The target is a phage ABA sandwich domain-containing protein from Paenibacillus.

Target sequence: MTLTREEILAMEPGRLLEAKVAELVMGLDMVEGQLPHLPRYFLSDYEKTIHRDVPLYSSDISAAWEVVEHMKSKNWEFIIASEDEKIDVTFYWDVHRMEGAVFVGTAPQAICKAALLAVLNL

Starting minibinder sequence: SIKEKIKKIGTKIIENKYDKLKKEVEEEFEENGEGDEEEERKVIKKLQRIAVILIQRHRRAVDKL

Predicted complex (target, then binder):
């Protein structure tokens, strides 16, 4: 199934969203056959012998900031704004390539969704 | 939907204005022949950031309609 902008924006915070971020944004080597509520990834230095839980990107701001730092390492600029009880996170390369997510609630969710939209060009 | 059309129209207007202003800045630095590429980059980065902020605000404003 191909993810759409609407599907990403509608995703609930939690392990499915975090698994998508881990795979598609962070490029982590995901463990196949895992339970949807227990996403894990292989550590790169251990030839797929050691794996860990995917970080709580959508609820823990420290984990979410790892996503921001990753995006910066790939030359994305970003703006995070708060207005009317919403958090707007936008990643951009230039005016013509910018993606953002607006939420009532939390910055970790906005970061996750904005990052997915950016890397998928949605 | 009408909201999505309004978002696209306003975004395009801002993008076009940014593109025009960027070209004018690039031409000004080239014509002066001073070759201060760092100052040119700073000016263009500010224009870019302003345009991105305006697009963000436009999208949020349309969502409230």
């Amino acid at each position: 199934m191909t993810l759409t902008r609407e599907e990403i924006l509608a995703m609930e915070p939690g392990r499915l969203l975090e698994a998508k971020v881990a795979e598609l944004v962070m490029g982590l080597d995901m463990v196949e056959g895992q339970l949807p509520h227990l996403p894990r990834y292989f550590l790169s230095d251990y030839e797929k012998t050691i794996h860990r839980d995917v970080p709580l990107y959508s609820s823990d701001i420290s984990a979410a900031w790892e996503v921001v730092e990753h995006m910066k390492s790939k030359n994305w600029e970003f703006i995070i704004a708060s207005e009317d009880e919403k958090i707007d996170v936008t990643f951009y390369w230039d005016v013509h390539r910018m993606e953002g997510a607006v939420f009532v609630g939390t910055a970790p969710q906005a970061i996750c969704k904005a990052a997915l939209l950016a890397v998928l060009n949605l | 939907s009408i909201k999505e059309k309004i978002k696209k129209i306003g975004t395009k207007i801002i993008e076009n204005k940014y593109d025009k202003l960027k070209k004018e800045v690039e031409e000004e630095f080239e014509e002066n022949g001073e070759g201060d590429e760092e100052e040119e980059r700073k000016v263009i980065k500010k224009l870019q950031r302003i345009a991105v902020i305006l697009i963000q605000r436009h999208r949020r404003a349309v969502d409230k309609l």

All structures and binding effects described here, however plausible, were predicted by computation and not measured.

The first variant was A51→L + Q56→L, both in the binder's second helix. A51 had rested against the target's V95, and Q56 had hydrogen-bonded to the target's D88 and T90. In silico, affinity was on par with that of the starting design, which remained the baseline. The variant could not be placed reliably on the target, so whether leucine packing made up for the hydrogen bonds was unclear.

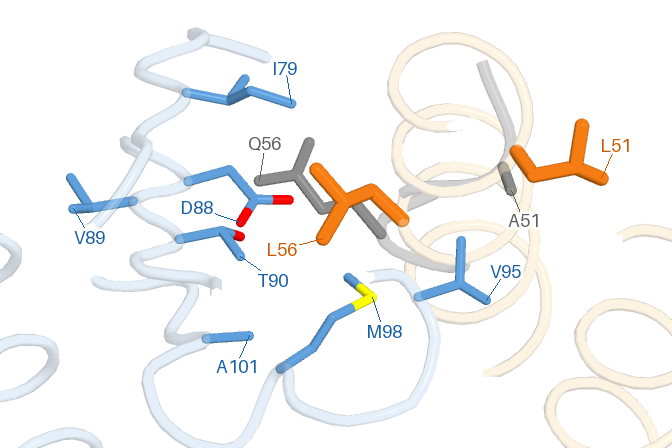
Q56→L and A51→L near the target's D88, T90 and V95, with old side chains gray, new ones orange and target residues blue. Dashes in these pictures mark polar contacts in a single prediction; the description keeps to bonds found in a majority of the models.

K17→E + D36→S changed a residue in the binder's first helix and one in its loop, neither in steady contact with the target. The predicted affinity roughly equaled the baseline's, and neither mutation was kept. The binding geometry was uncertain, but a neutral result was consistent with positions outside the interface.

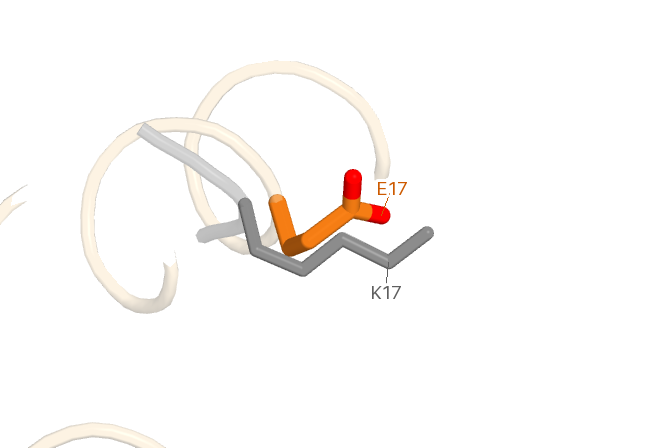
K17→E, with no target residue close enough to be drawn.

D19→Y + V52→Y + R59→F + R60→I involved both helices. D19 had hydrogen-bonded to the target's H96, and V52 had nestled against its I79, Y92 and M98. R59 had lain near the target's like-charged R5, while R60 had formed salt bridges with its E83 and D88. The variant was classed as affinity-reducing in the prediction and set aside. No dependable arrangement emerged. Losing the charge of R60 or crowding position 52 may have outweighed any relief from repulsion.

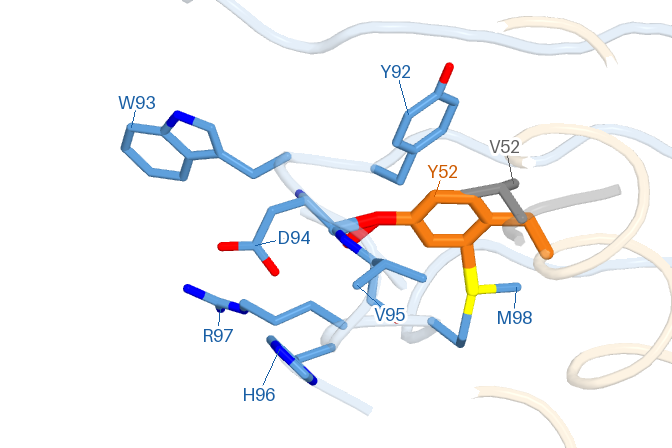
V52→Y with the target's Y92, V95 and M98.

In E15→D + A51→Q + I55→F + Q56→H, the old residues had all touched the target: E15 at V95 and H96, A51 at V95, I55 at M98, and Q56 at D88 and T90. Computed affinity declined relative to the baseline, which stayed in place. The new contacts were unresolved, although the larger side chains at 51 and 55 may have fitted poorly against the target's loop.

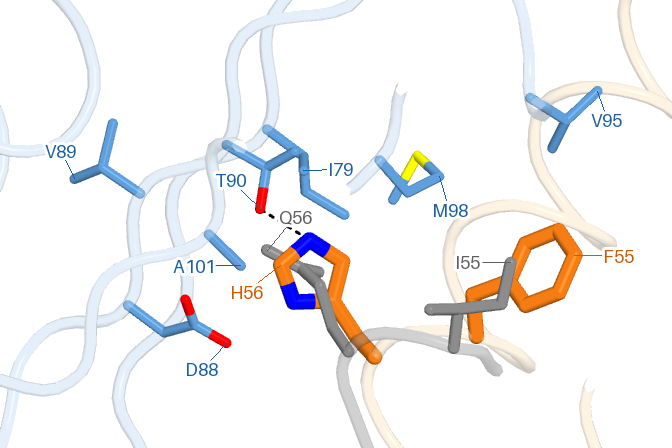
Q56→H and I55→F with the target's D88, T90, V95 and M98.

E15→S + D19→L + V52→M + Q56→N replaced the binder's E15 and D19, both against the target's H96, along with the hydrophobic contact V52 and the hydrogen-bonding Q56. The expected affinity trailed the baseline's, and the variant was dropped. Its position on the target was doubtful. Leucine cannot form the side-chain hydrogen bond of D19, and the shorter asparagine may not have reached the target's D88 and T90.

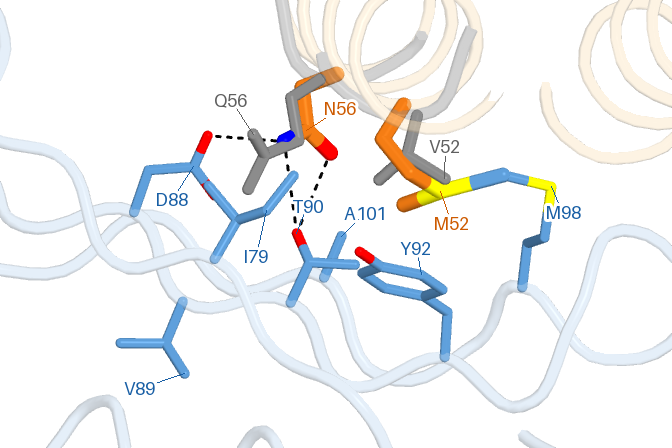
V52→M and Q56→N with the target's I79, D88, T90, Y92 and M98.

E15→G + Q48→R altered one residue in each helix. E15 had leaned on the target's V95 and H96, while Q48 had packed against its Y92 and V95 and hydrogen-bonded to its W93 backbone. The prediction classed the pair as affinity-enhancing, and it became the baseline. G15 only grazed the target. R48 gave up the backbone bond but kept the packing, and it took over the salt bridge to the target's E77 from the binder's K45. Arginine probably suited the site by combining a long packing surface with a charged tip, although the mutations were not tested separately.

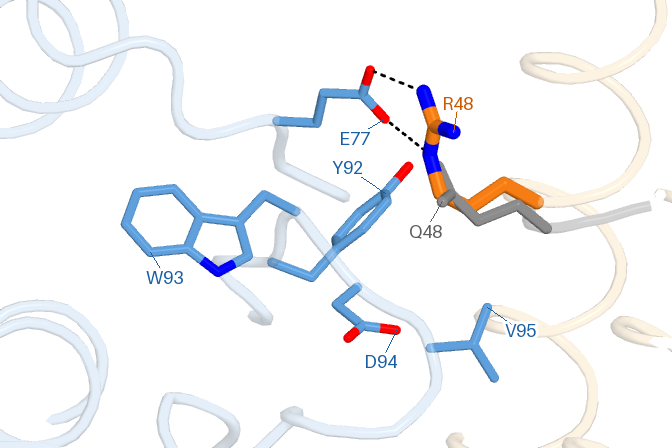
Q48→R with the target's E77, Y92, W93 and V95.

G15→A + D19→E + I53→E + R59→L was built on this baseline. There, G15 had brushed the target's V95 and H96, D19 had bonded to its H96, I53 had touched its I79, and R59 had hydrogen-bonded to its M98 backbone. In silico, affinity fell steeply, and the mutations were discarded. No trustworthy complex was obtained. One possible cause was the acid at 53, which brought negative charge toward an already acidic surface.

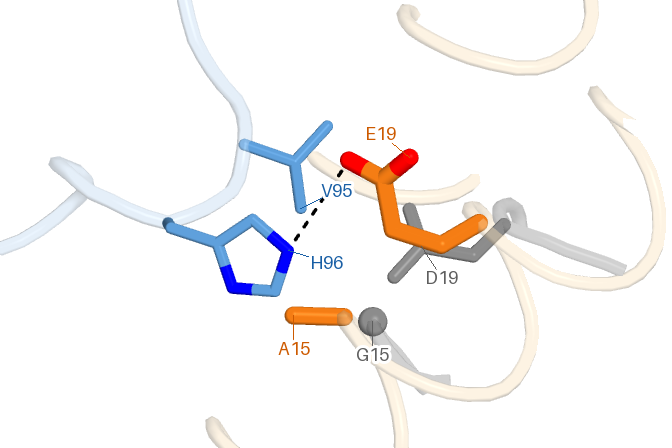
D19→E and G15→A with the target's V95 and H96.

I13→L + Q56→R paired a position with no lasting target contact and one that had packed on the target's I79 and hydrogen-bonded to its D88 and T90. The modelled affinity trailed the baseline's, so neither was retained. L13 stayed clear of the target. R56 touched the target's I79 and formed a salt bridge with its D88, but no longer engaged T90. In this setting, the charge pair may not have repaid that loss.

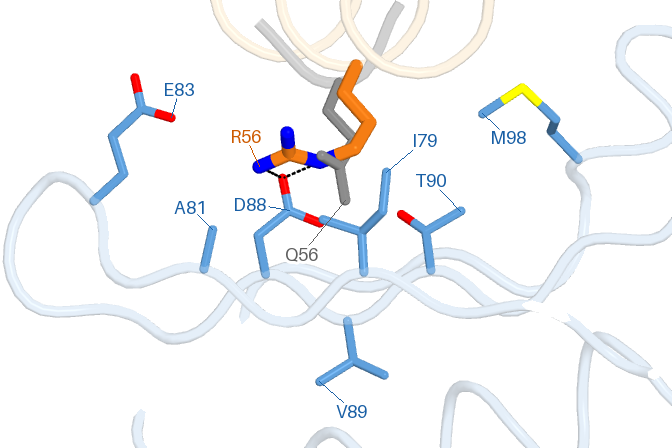
Q56→R with the target's I79, D88 and T90.

R48→E + R49→M + I55→M + R60→K lay entirely in the second helix. R48 had paired with the target's E77, R49 had skimmed its I79 and Y92, and I55 had touched its M98. R60 had bridged to the target's E83 and D88 and lain against its F103. The variant was predicted to be strongly affinity-reducing and was not kept. Its docking was uncertain, but reversing the charge at 48 would be expected to turn attraction to the target's E77 into repulsion.

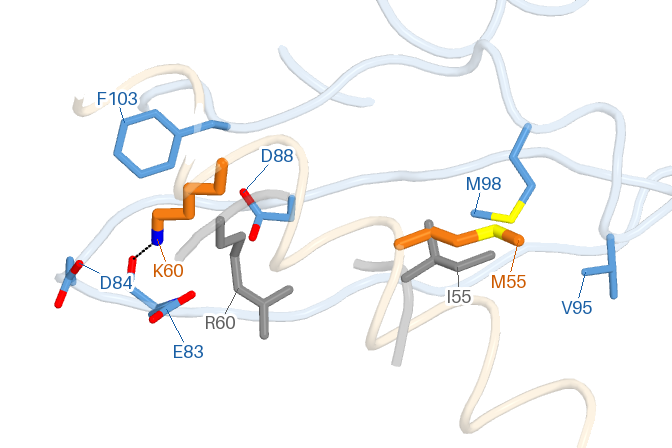
R60→K and I55→M with the target's E83, D88, M98 and F103.

R48→P + K64→E replaced basic residues that had formed salt bridges, R48 with the target's E77 and K64 with its E83 and D84. Computed affinity dropped far below the unchanged baseline. The model offered no credible placement. Proline tends to disrupt a helix, and glutamate at 64 would face like charges, so either could have been responsible.

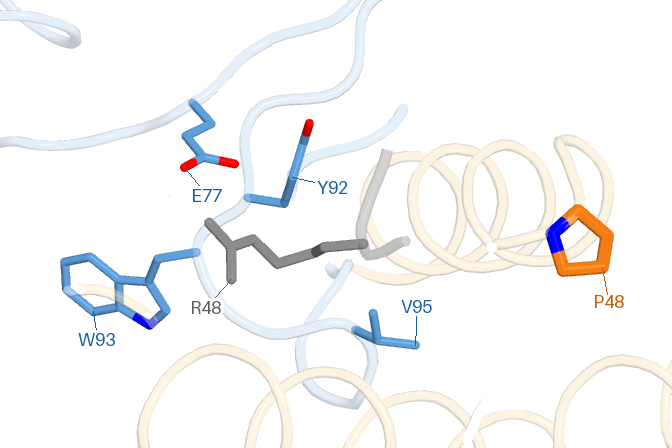
R48→P, laid onto the baseline's pose, with the target's E77, Y92, W93 and V95.

In T11→V + R41→K + R48→Q + V52→I, the binder's T11 and R41 had made no steady target contact. R48 had paired with the target's E77, and V52 had sat against its I79, Y92 and M98. The predicted affinity fell short of the baseline's, and the variant was set aside. Its contacts could not be assigned, but returning to glutamine removed the charge at 48, a plausible cost.

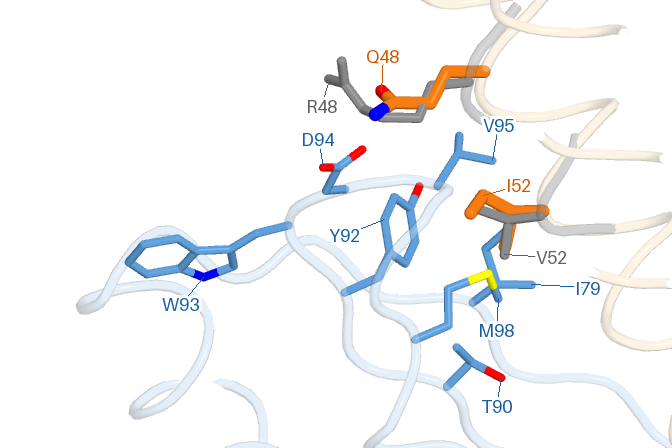
V52→I and R48→Q with the target's I79, Y92, V95 and M98.

V43→A + R48→Q + Q56→R + R59→Q changed the binder's V43, which lay outside the interface, and the residues that had bonded to the target's E77 (R48), D88 and T90 (Q56), and M98 backbone (R59). The computed classification was strongly affinity-reducing, and nothing was carried forward. With the geometry unsettled, the most that could be said was that adding arginine at 56 did not offset the other changes, including its removal from 48.

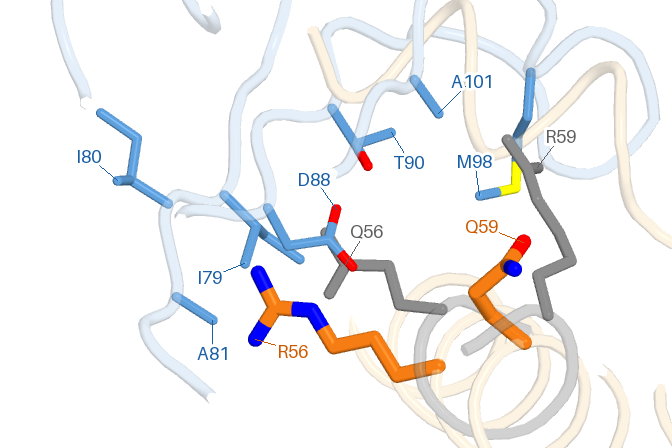
Q56→R and R59→Q, laid onto the baseline's pose, with the target's I79, D88, T90 and M98.

G15→L + R48→Y placed bulky, uncharged residues where G15 had lightly touched the target's V95 and H96, and where R48 had engaged its E77, Y92 and V95. In silico, affinity declined sharply, leaving the baseline as it was. The complex was poorly defined. Tyrosine could in principle pack here, but could not supply the salt bridge.

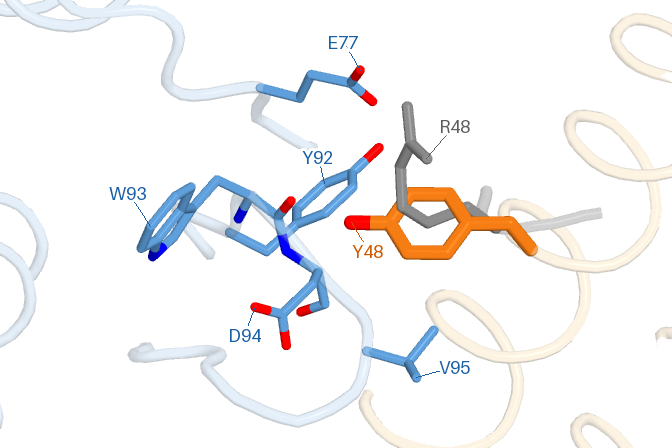
R48→Y with the target's E77, Y92 and V95.

G15→Q + E28→L + Q56→R + R59→Y spanned both helices. G15 had grazed the target's V95 and H96, and E28 had made no steady contact. Q56 had bonded to the target's D88 and T90, and R59 to its M98 backbone. The predicted affinity far exceeded the baseline's, and all four mutations were carried forward.

Q15 packed against the target's V95 and H96 and hydrogen-bonded to the V95 backbone. R56 formed a salt bridge with the target's D88, this time also bonding to T90 and lying against M98 and A101. L28 and Y59 made no lasting target contact, and the binder's A51 lost touch with the target's V95. The contacts of Q15 and R56 were the likeliest sources of the gain. Since Q56→R had also appeared in poorer variants, its value seemed to depend on the accompanying mutations.

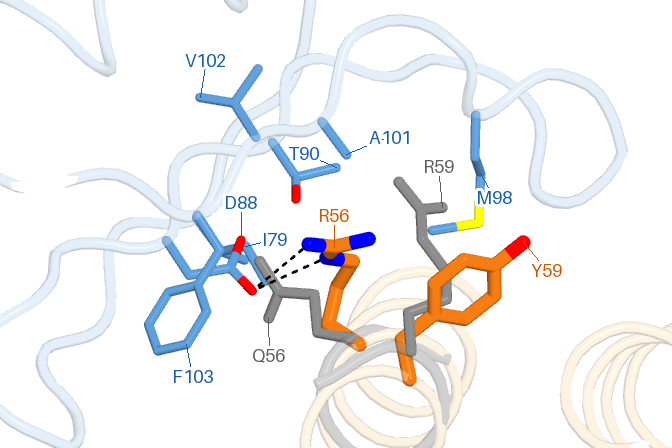
Q56→R and R59→Y with the target's D88, T90, M98 and A101.

Y18→R + R48→K was made on the new baseline, where Y18 had rested on the target's V95 and R48 had engaged its E77, Y92 and V95. The prediction classed the variant as strongly affinity-reducing, and it was dropped. R18 still touched the target's V95 and gained a salt bridge to D94. K48 kept the target's E77 and Y92 as partners and bonded to the W93 backbone, but lost V95. These contacts hardly explained so large a fall, though poorer packing around V95 may have contributed.

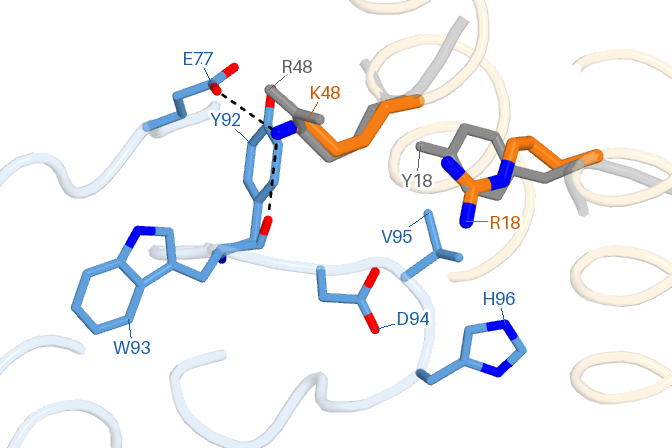
R48→K and Y18→R with the target's E77, Y92, D94 and V95.

Q15→E + D19→F + R48→Y + V52→E replaced the binder's hydrogen-bonding partners for the target's V95 backbone (Q15) and H96 (D19), its partner for E77 (R48), and its contact with I79, Y92 and M98 (V52). Modelled affinity declined greatly, and the baseline stood. No reliable structure resulted. Besides removing polar interactions, the mutations would have put a charge against a hydrophobic patch, which is usually costly.

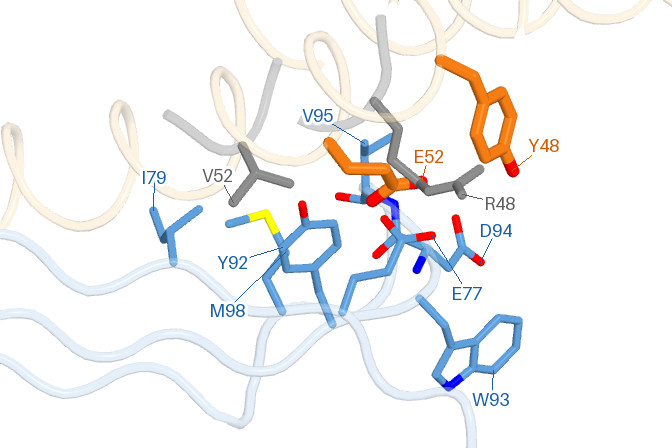
V52→E and R48→Y, laid onto the baseline's pose, with the target's E77, I79, Y92 and M98.

In K5→E + L21→E + R41→E + I53→R, only the binder's I53 had steadily touched the target, at I79. The expected affinity exceeded the baseline's, and this variant replaced it. R53 kept the contact with the target's I79, which the binder's R56 now touched as well. E5 and E21 stayed off the interface, while E41 lay near the target's like-charged E77. The contacts explained the gain only in part. Extra packing on I79, or a positive charge at 53 near an acidic surface, may have helped.

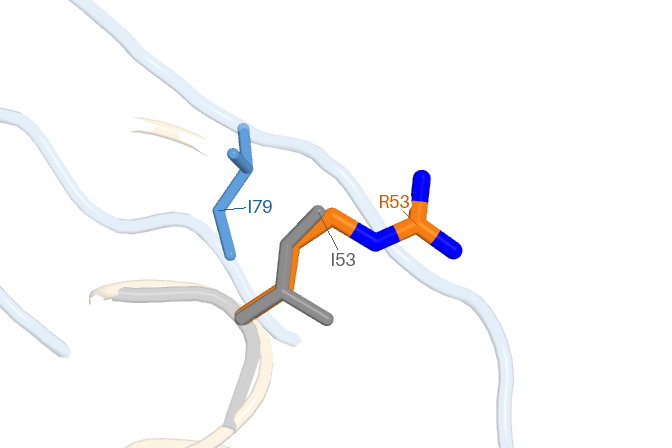
I53→R with the target's I79.

Y18→F + R49→K + R56→Y + K64→R combined three conservative substitutions with an aromatic one at 56. Y18 had touched the target's V95, R49 had skimmed its I79 and Y92, and K64 had paired with its E83 and D84. R56 had bonded to the target's D88 and T90 amid broad packing. The variant was computed to be strongly affinity-reducing and was not retained. Its binding mode was uncertain, but losing the charge and flexible reach of R56 was the most plausible cause.

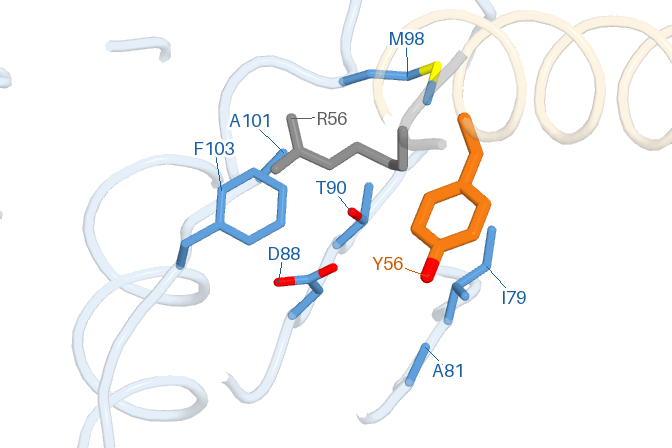
R56→Y with the target's I79, D88, T90, M98 and A101.

The best design overall was therefore the K5→E + L21→E + R41→E + I53→R variant, which also inherited E15→Q, E28→L, Q48→R, Q56→R and R59→Y relative to the start. It was predicted to bind far better than the starting design, with a confidently modelled interface.

Final sequence: SIKEEIKKIGTKIIQNKYDKEKKEVEELFEENGEGDEEEEEKVIKKLRRIAVRLIRRHYRAVDKL

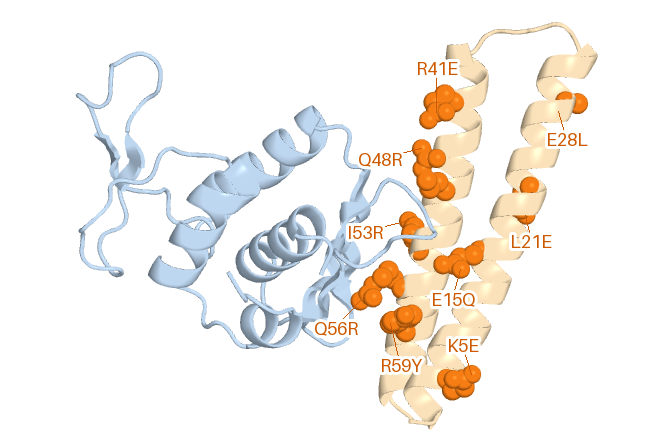
The whole final complex, with the target pale blue, the binder pale orange and side chains that differ from the start as orange spheres.

The predictions favored a binder that covered the target's hydrophobic patch and met the surrounding acids with long, basic side chains. On the binder's second helix, the compact nonpolar A51, V52 and I55 together covered the target's I79, Y92, V95 and M98, with R53 also resting on I79. The binder's R48 paired with the target's E77, R56 with D88, R60 with E83 and D88, and K64 with E83 and D84. Arginine seemed best at 48 and 56, where it could pack as well as pair, provided that R56 also reached the target's T90. On the first helix, the predictions favored an amide at 15 to bond to the target's V95 backbone, tyrosine at 18 to pack on V95, and aspartate at 19 to bond to H96.

The predictions disfavored variants with acids at binder positions 48, 52, 53 or 64, proline within the second helix, or aromatic rings at 19, 48, 52, 55 or 56. An added salt bridge did not by itself ensure better predicted affinity. Because every variant carried several mutations, these preferences remained inferences from combinations.